Designing a minibinder against a Crudevirinae peptidase

The target is a peptidase from Crudevirinae, or possibly one domain of it: MDFKIPDEFNLGGSNIKVNVVDRCDNNALGTCLLAEGCINIADTFNKDNKQNNNVKVNTFFHELTHAILDTMGEVELSGNEKFVCCFSSFLTEAINSFKYNNK

The starting minibinder is: SYGPGELDNGDYQNMTADEIIDYYEKIAADKKADADTIFLAVDFAFQLLANIKDYSDEEIISFNAQIARAAVLAGDDADKLKKILSEVLKLIKQ

The predicted pose of the binder on its target:
């Protein structure tokens, strides 16, 4: 996988910081704190394991999906974790499988 | 937010892989678990699989998307989702 989790990006006229932290609140793998302008991604998975980079990438797209939906005012859809998990999983697959033809 | 949901208040980060597997096996057997709870368990069990097995980056991305596709096709059918959970847990144990 070639995707690199950014340190920051722009969304809806705001700059969003991305932090890789040891643990997120409530033992989440990731959180989106849009009012604070940040996404946090946990580097700890469980007692014996750190987070695999691909799990962190999947988590980033999950939180990005929340951030986009919240920015759109789609609060019910952003609160539907099943939808967000499915959308972000397919988004992660699509983005990380892009192929370009040599011309 | 993203995570395994409520492992007895979300304390998965203090659990071994075996303890997490045992918890999700109980969800798979729980007649009262609703479909959304089982779906989130499927998703987290896959993240556990990705963290403890030596799959390639492309394999991990493909598995996650295939599990999401299978969960979408199962919809609110808790029994189909439980079968998916059991299959993921089997892969973790191999």

All structures and effects on binding described here are computed predictions, not measurements.

1. The first round tries Q47K/I61M/A65S. Binder Q47, in helix 2, lies against target F45 and V55. In helix 3, I61 touches target M1, E93 and N96, and A65 touches target E93. The call for these changes is that predicted binding is flat, so the starting design remains the current lead. K47 keeps the same partners, M61 lets go of target E93, and S65 hydrogen-bonds to it, while binder N64 loses its hydrogen bond to target S89. The gains and losses may cancel.

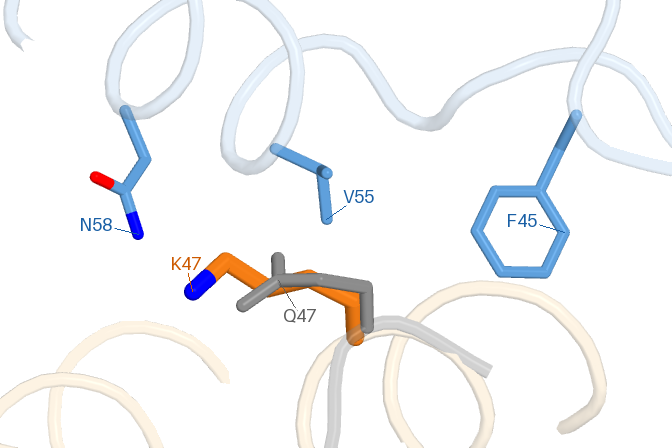
Q47K beside target F45, V55 and N58, with the old side chain in gray, the new one in orange and target residues in blue. In every panel, a dashed line is a polar contact in that particular model; the text counts only contacts that most of the models share.

2. L48F changes a helix 2 leucine that rests on target F45. By the model's estimate, L48F probably improves binding, and it joins the current lead. F48 still meets target F45, and the binder's opening loop adjusts: Y12 and Q13 gain backbone hydrogen bonds to target N27, while Y12 leaves target F45. Contact between aromatic rings could help, but so could the rearranged loop.

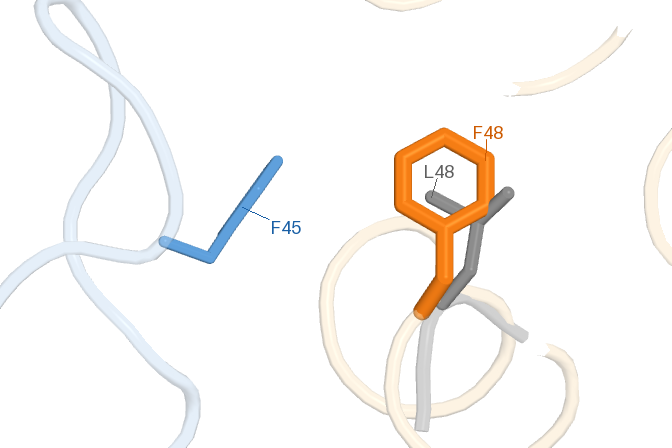
L48F next to target F45.

3. P4R replaces a loop proline that touches target L29. Following P4R, the binder is expected to bind less tightly than the current lead, and the change is dropped. R4 pairs its backbone with target L29 and G30 and reaches target T59, H62 and E63, the site that binder Y2 has been using. Y2 moves from target L29 to C32, H66 and S78. The loop appears to slip into a less favorable register, so the new hydrogen bonds bring no net gain.

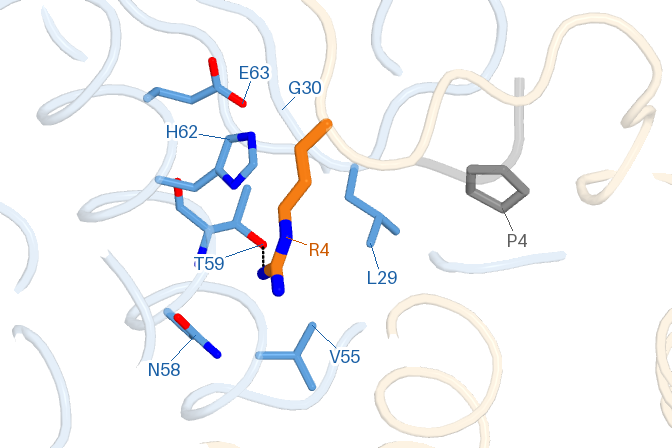
P4R near target L29, G30, T59, H62 and E63, with the old binder laid onto the new pose.

4. Next comes Y12L/Q13R/A50S. Binder Y12 contacts target N27, Q13 lies against target R23 and hydrogen-bonds with target C24, N27 and K47, and A50 grazes target N52 and V55. The prediction marks this as probably a worse binder, and the lead stands. L12 hardly reaches target N27, R13 loses the glutamine's hydrogen bonds and brings a positive charge near target R23, and S50 adds a backbone hydrogen bond to target N52. Charge repulsion and a loosened loop are plausible causes, though no change is tested alone.

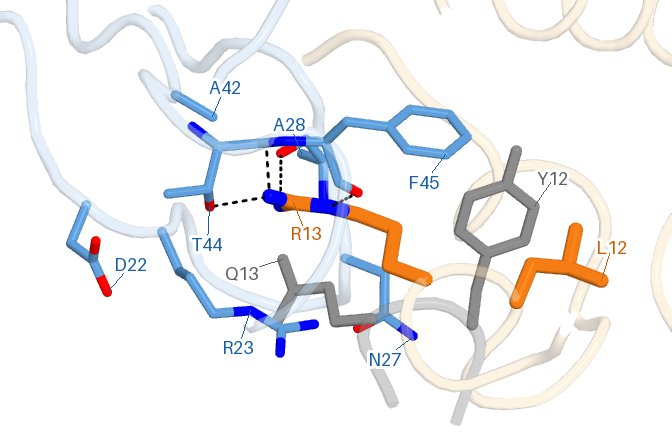
Q13R and Y12L with nearby target residues, including D22, R23, N27 and F45.

5. Q47L alters a glutamine that now touches target V55. Under Q47L, the interface is predicted to become far weaker, so Q47 stays. Leucine keeps that contact, but binder S1 loses target T31, Y2 loses its packing against target L29, and Y12 loses its hydrogen bond to target N27. Since lysine is tolerated in round 1, this position near target N58 may need a polar tip.

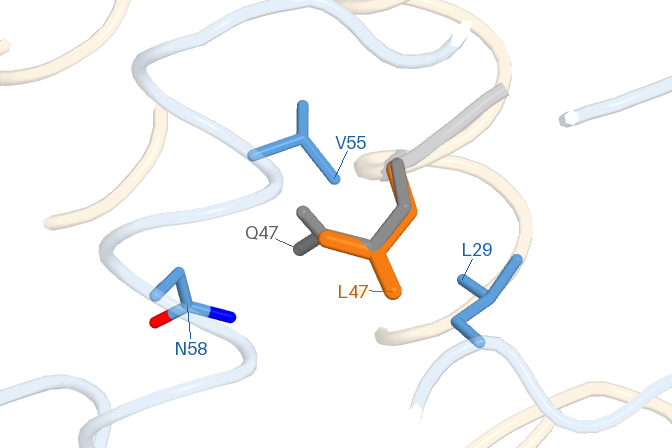
Q47L among target L29, V55 and N58.

6. S1V changes the binder's first residue, which sits against target T31. The binder bearing S1V is predicted to hold the target less well than the current lead, and it is set aside. V1 makes a backbone hydrogen bond to target E63 but leaves T31, and binder N51 loses contact with target V55. A branched, nonpolar side chain may fit this spot less well than a small, polar one.

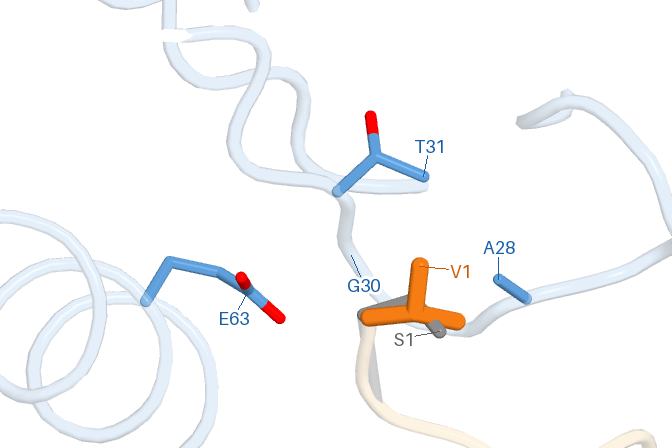
S1V near target A28, G30, T31 and E63.

7. S1L replaces the same serine, again starting from its contact with target T31. The call for S1L is that predicted binding is down, and serine is kept. L1 settles against target A28 instead, and binder Y2 loses its backbone hydrogen bond to target E63. Both hydrophobic replacements give up target T31, which suggests that serine seats the start of the chain better.

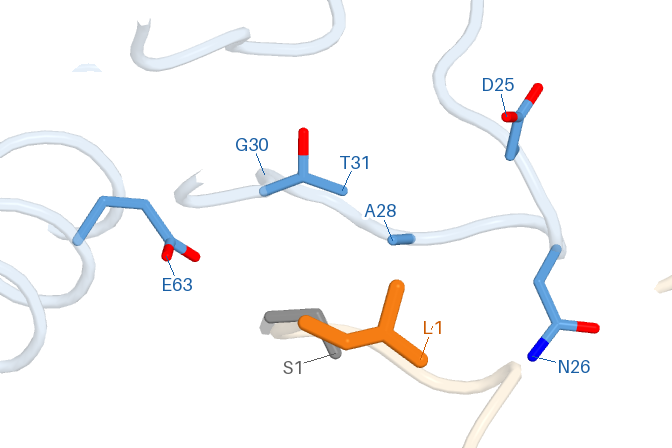
S1L with nearby target residues, including A28, G30, T31 and E63.

8. Y23Q/F44Y/I61T makes a change in each helix. Binder Y23 and F44 have no persistent contact with the target, while I61 touches target M1 and E93. In the model, the combination probably improves binding, and all three changes enter the current lead. Y44 hydrogen-bonds to the backbone of target N27 and leans on target L29. T61 keeps target E93 and hydrogen-bonds to target N96, while Q23 stays out of the interface. The added hydroxyl groups plausibly help by finding polar partners, but the credit cannot be divided among the changes.

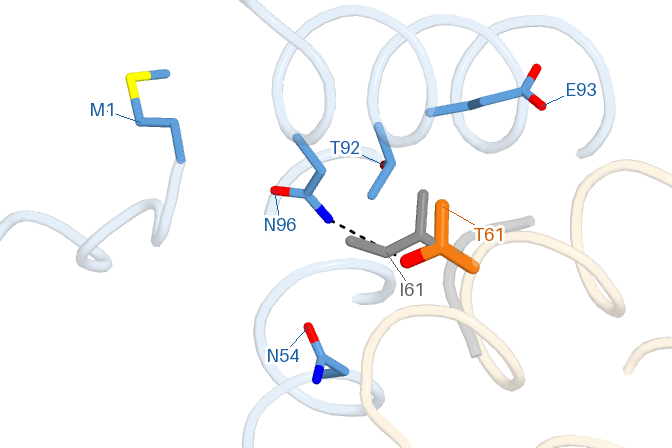
I61T near target M1, N54, T92, E93 and N96.

9. Q47N shortens a glutamine that, in this lead, rests against target L29. Following Q47N, the binder is expected to bind about as tightly as the current lead, which keeps Q47. N47 trades that contact for a hydrogen bond to target N58. Asparagine is close to leucine in size, so the contrast with round 5 points to polarity mattering more than length, although the two rounds start from different leads.

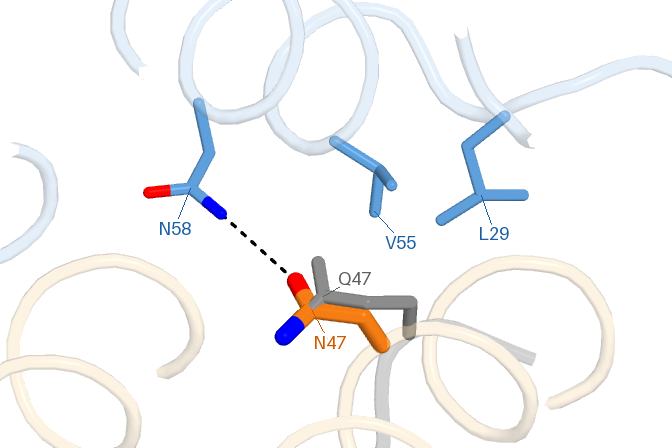
Q47N among target L29, V55 and N58.

10. F48T replaces the ring that lies against target L29 and F45. The prediction marks F48T as probably a neutral change, and F48 stays. T48 still touches target F45, though no longer L29. An aromatic ring therefore seems dispensable in this lead, despite round 2, perhaps because binder Y44 now also covers target L29.

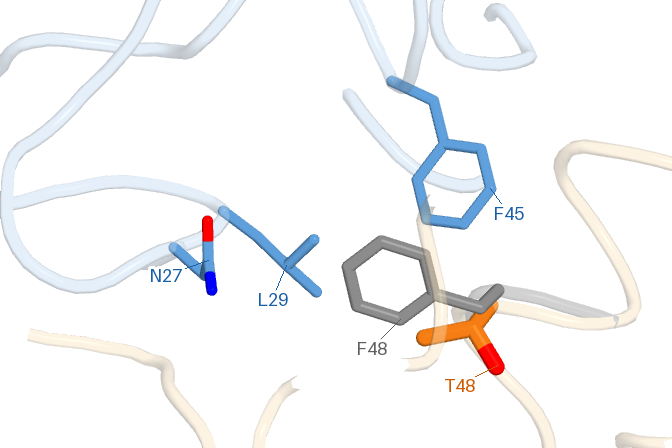
F48T beside target N27, L29 and F45.

11. This round tries F39Y/D57S/R69K. Binder F39 sits against target K82, C85 and C86. D57 hydrogen-bonds to target N54 near the like-charged target D2, and R69 touches target F90 and forms a salt bridge with target E93. Under these changes, the modelled interface becomes weaker, and none is kept. Y39 loses target C85, S57 exchanges target N54 for a hydrogen bond to D2, and K69 loses the salt bridge and only brushes target F90. The lost packing may outweigh any relief from charge repulsion.

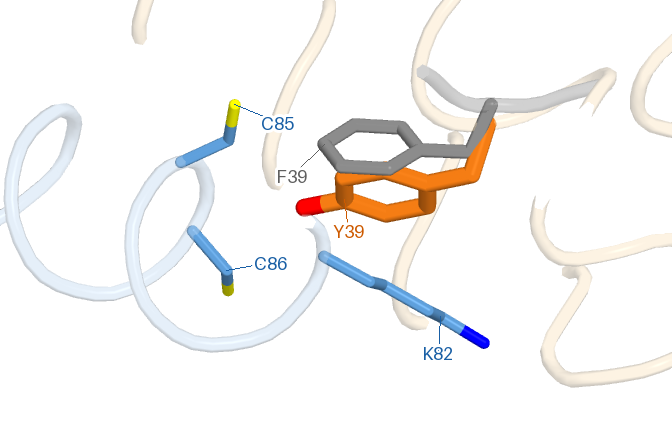
F39Y beside target K82, C85 and C86.

12. A50G removes a helix 2 methyl group that only skims target N52 and V55. The binder bearing A50G is predicted to stick about as well as the current lead, so alanine remains. G50 is just as marginal a contact, while binder I60 picks up target V55 and A65 picks up target F90. The methyl group probably contributes little to the interface.

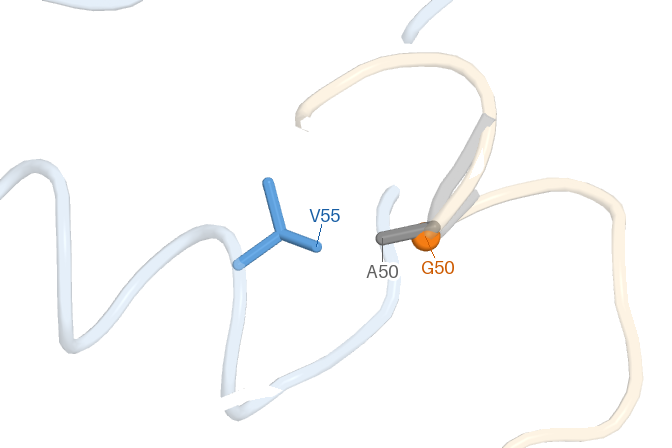
A50G near target V55.

13. A28L changes a binder alanine in helix 1 that makes no lasting contact with the target. The call for A28L is that predicted binding is up, and it is carried into the current lead. L28 makes no lasting contact either, and binder R69 loses its salt bridge with target E93. The contacts do not explain the gain. An effect on the binder's own fold is possible, but only a guess.

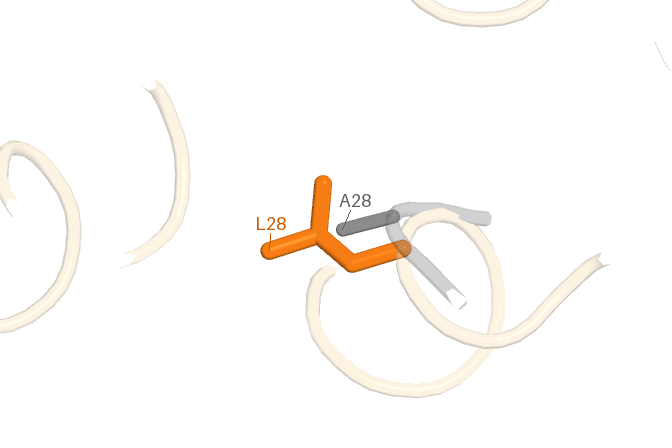
A28L on the binder, with no target residue close enough to be drawn.

14. G75D replaces a loop glycine that lightly brushes target K82. By the model's estimate, G75D probably makes no difference to binding, and the lead is unchanged. D75 finds no stable partner on the target, and binder D36 loses its salt bridge with target K82. Placing an acid near a lysine does not guarantee an ion pair.

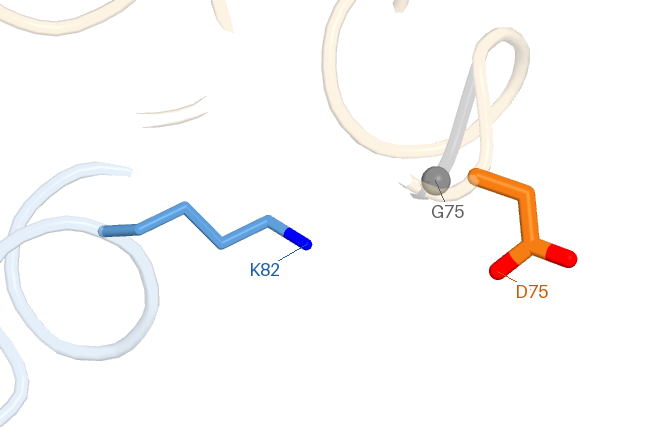
G75D near target K82.

15. F39Y/N51D/A65P changes helices 2 and 3. Binder F39 touches target K82, C85 and C86, and A65 touches target E93. N51 nestles among target F45, Q51 and V55, hydrogen-bonding to target Q51 and the backbone of target N52. Following these changes, the binder is expected to bind less tightly, so the lead stands. The pose shifts, Y39 keeps only target K82, and D51 loses the hydrogen bond to target Q51. P65 retains its contact, but proline lacks a backbone NH and may strain helix 3. Any of the three could contribute.

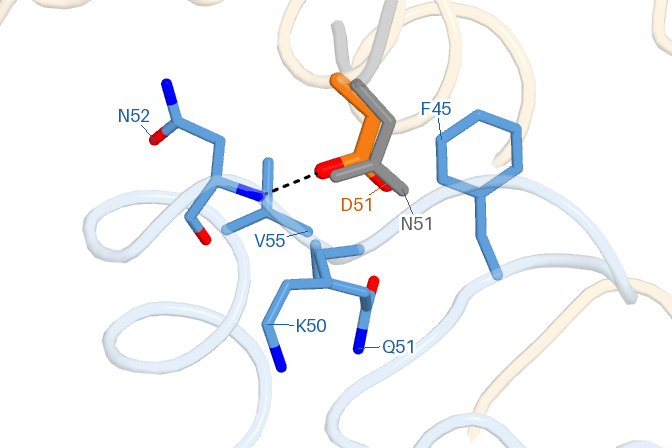
N51D among target F45, K50, Q51, N52 and V55.

16. Next comes Y2L/F39Y/V72W. Binder Y2 pairs its backbone with target L29 and G30, fits against target L29, T59 and H62, and hydrogen-bonds to target N58 and E63. F39 touches target K82, C85 and C86, and V72 touches target F90. The prediction marks this as probably a far worse binder, and it is discarded. The pose shifts, L2 has no stable hold on the target, and binder S1 loses target T31, H62 and E63. Y39 keeps only target K82, while W72 moves to target K82, F83 and C86. Release of the N-terminus is a likely cause, though the bulkier residues at 39 and 72 may also displace the binder.

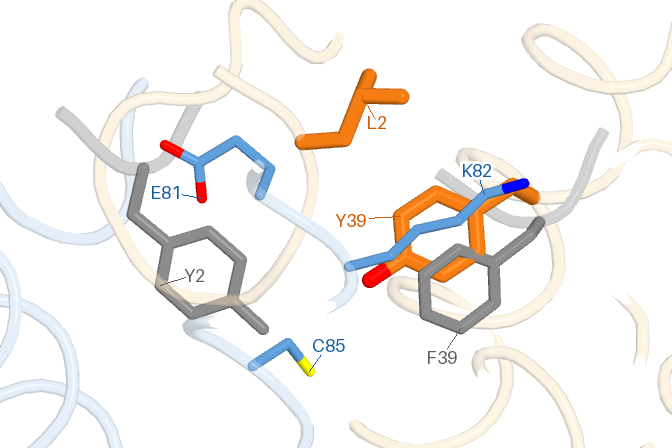
Y2L and F39Y with target E81, K82 and C85, the old binder laid onto the new pose.

17. N64S shortens a helix 3 asparagine that now only grazes target N58 and S89. Under N64S, the interface is predicted to become weaker, and N64 is retained. S64 has no consistent target contact, and farther away binder S1 loses its hydrogen bond to target E63 and Q13 loses target N46. The light local contacts hardly explain the result, though asparagine may help set how the binder sits.

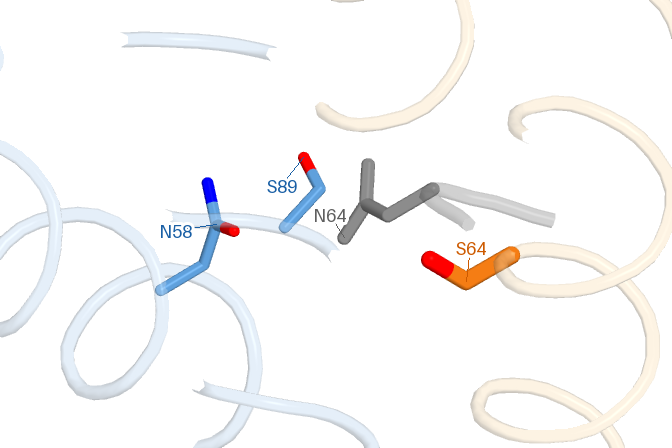
N64S near target N58 and S89.

The best design overall is the lead from round 13, carrying Y23Q/A28L/F44Y/L48F/I61T: SYGPGELDNGDYQNMTADEIIDQYEKILADKKADADTIFLAVDYAFQFLANIKDYSDEEITSFNAQIARAAVLAGDDADKLKKILSEVLKLIKQ

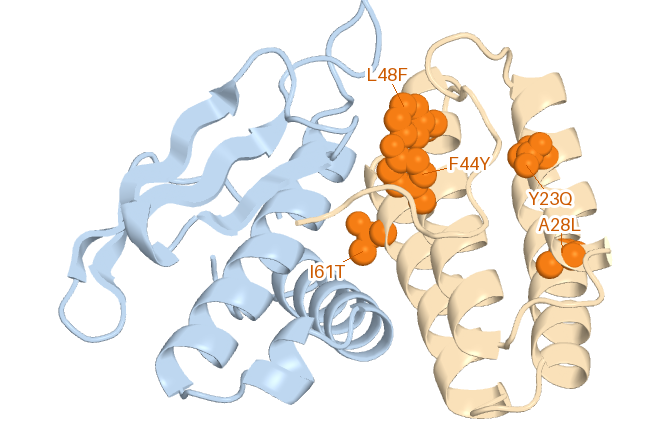
The whole final complex, with the target in pale blue, the binder in pale orange and the side chains that differ from the start as orange spheres.

This design is predicted to bind far better than the start, and its interface is modelled with confidence. At the binder's N-terminus, the predictions favor a small, polar S1 against target T31, followed by Y2 paired with the target strand at L29 and G30 and resting against target T59 and H62.

In binder helix 2, they favor keeping F39 against target K82, C85 and C86, a polar residue at 47 near target N58, and the N51 amide bonded to target Q51 and N52. Position 48 covers target F45, with phenylalanine or, in the later lead, threonine. Hydroxyl-bearing Y44 and T61, reaching target N27 and N96, are favored as part of a group with Q23. In helix 3, asparagine is preferred to serine at 64, while A68, R69 and V72 cover target F90. Away from the interface, leucine is preferred to alanine at binder position 28.

The predictions disfavor hydrophobic replacements at binder positions 1 and 47, and arginine at 4. Less certainly, because these appear only in combinations, they argue against removing Y2, placing a positive charge beside target R23, putting proline in helix 3, and F39Y, which loses target C85 each time it is tried.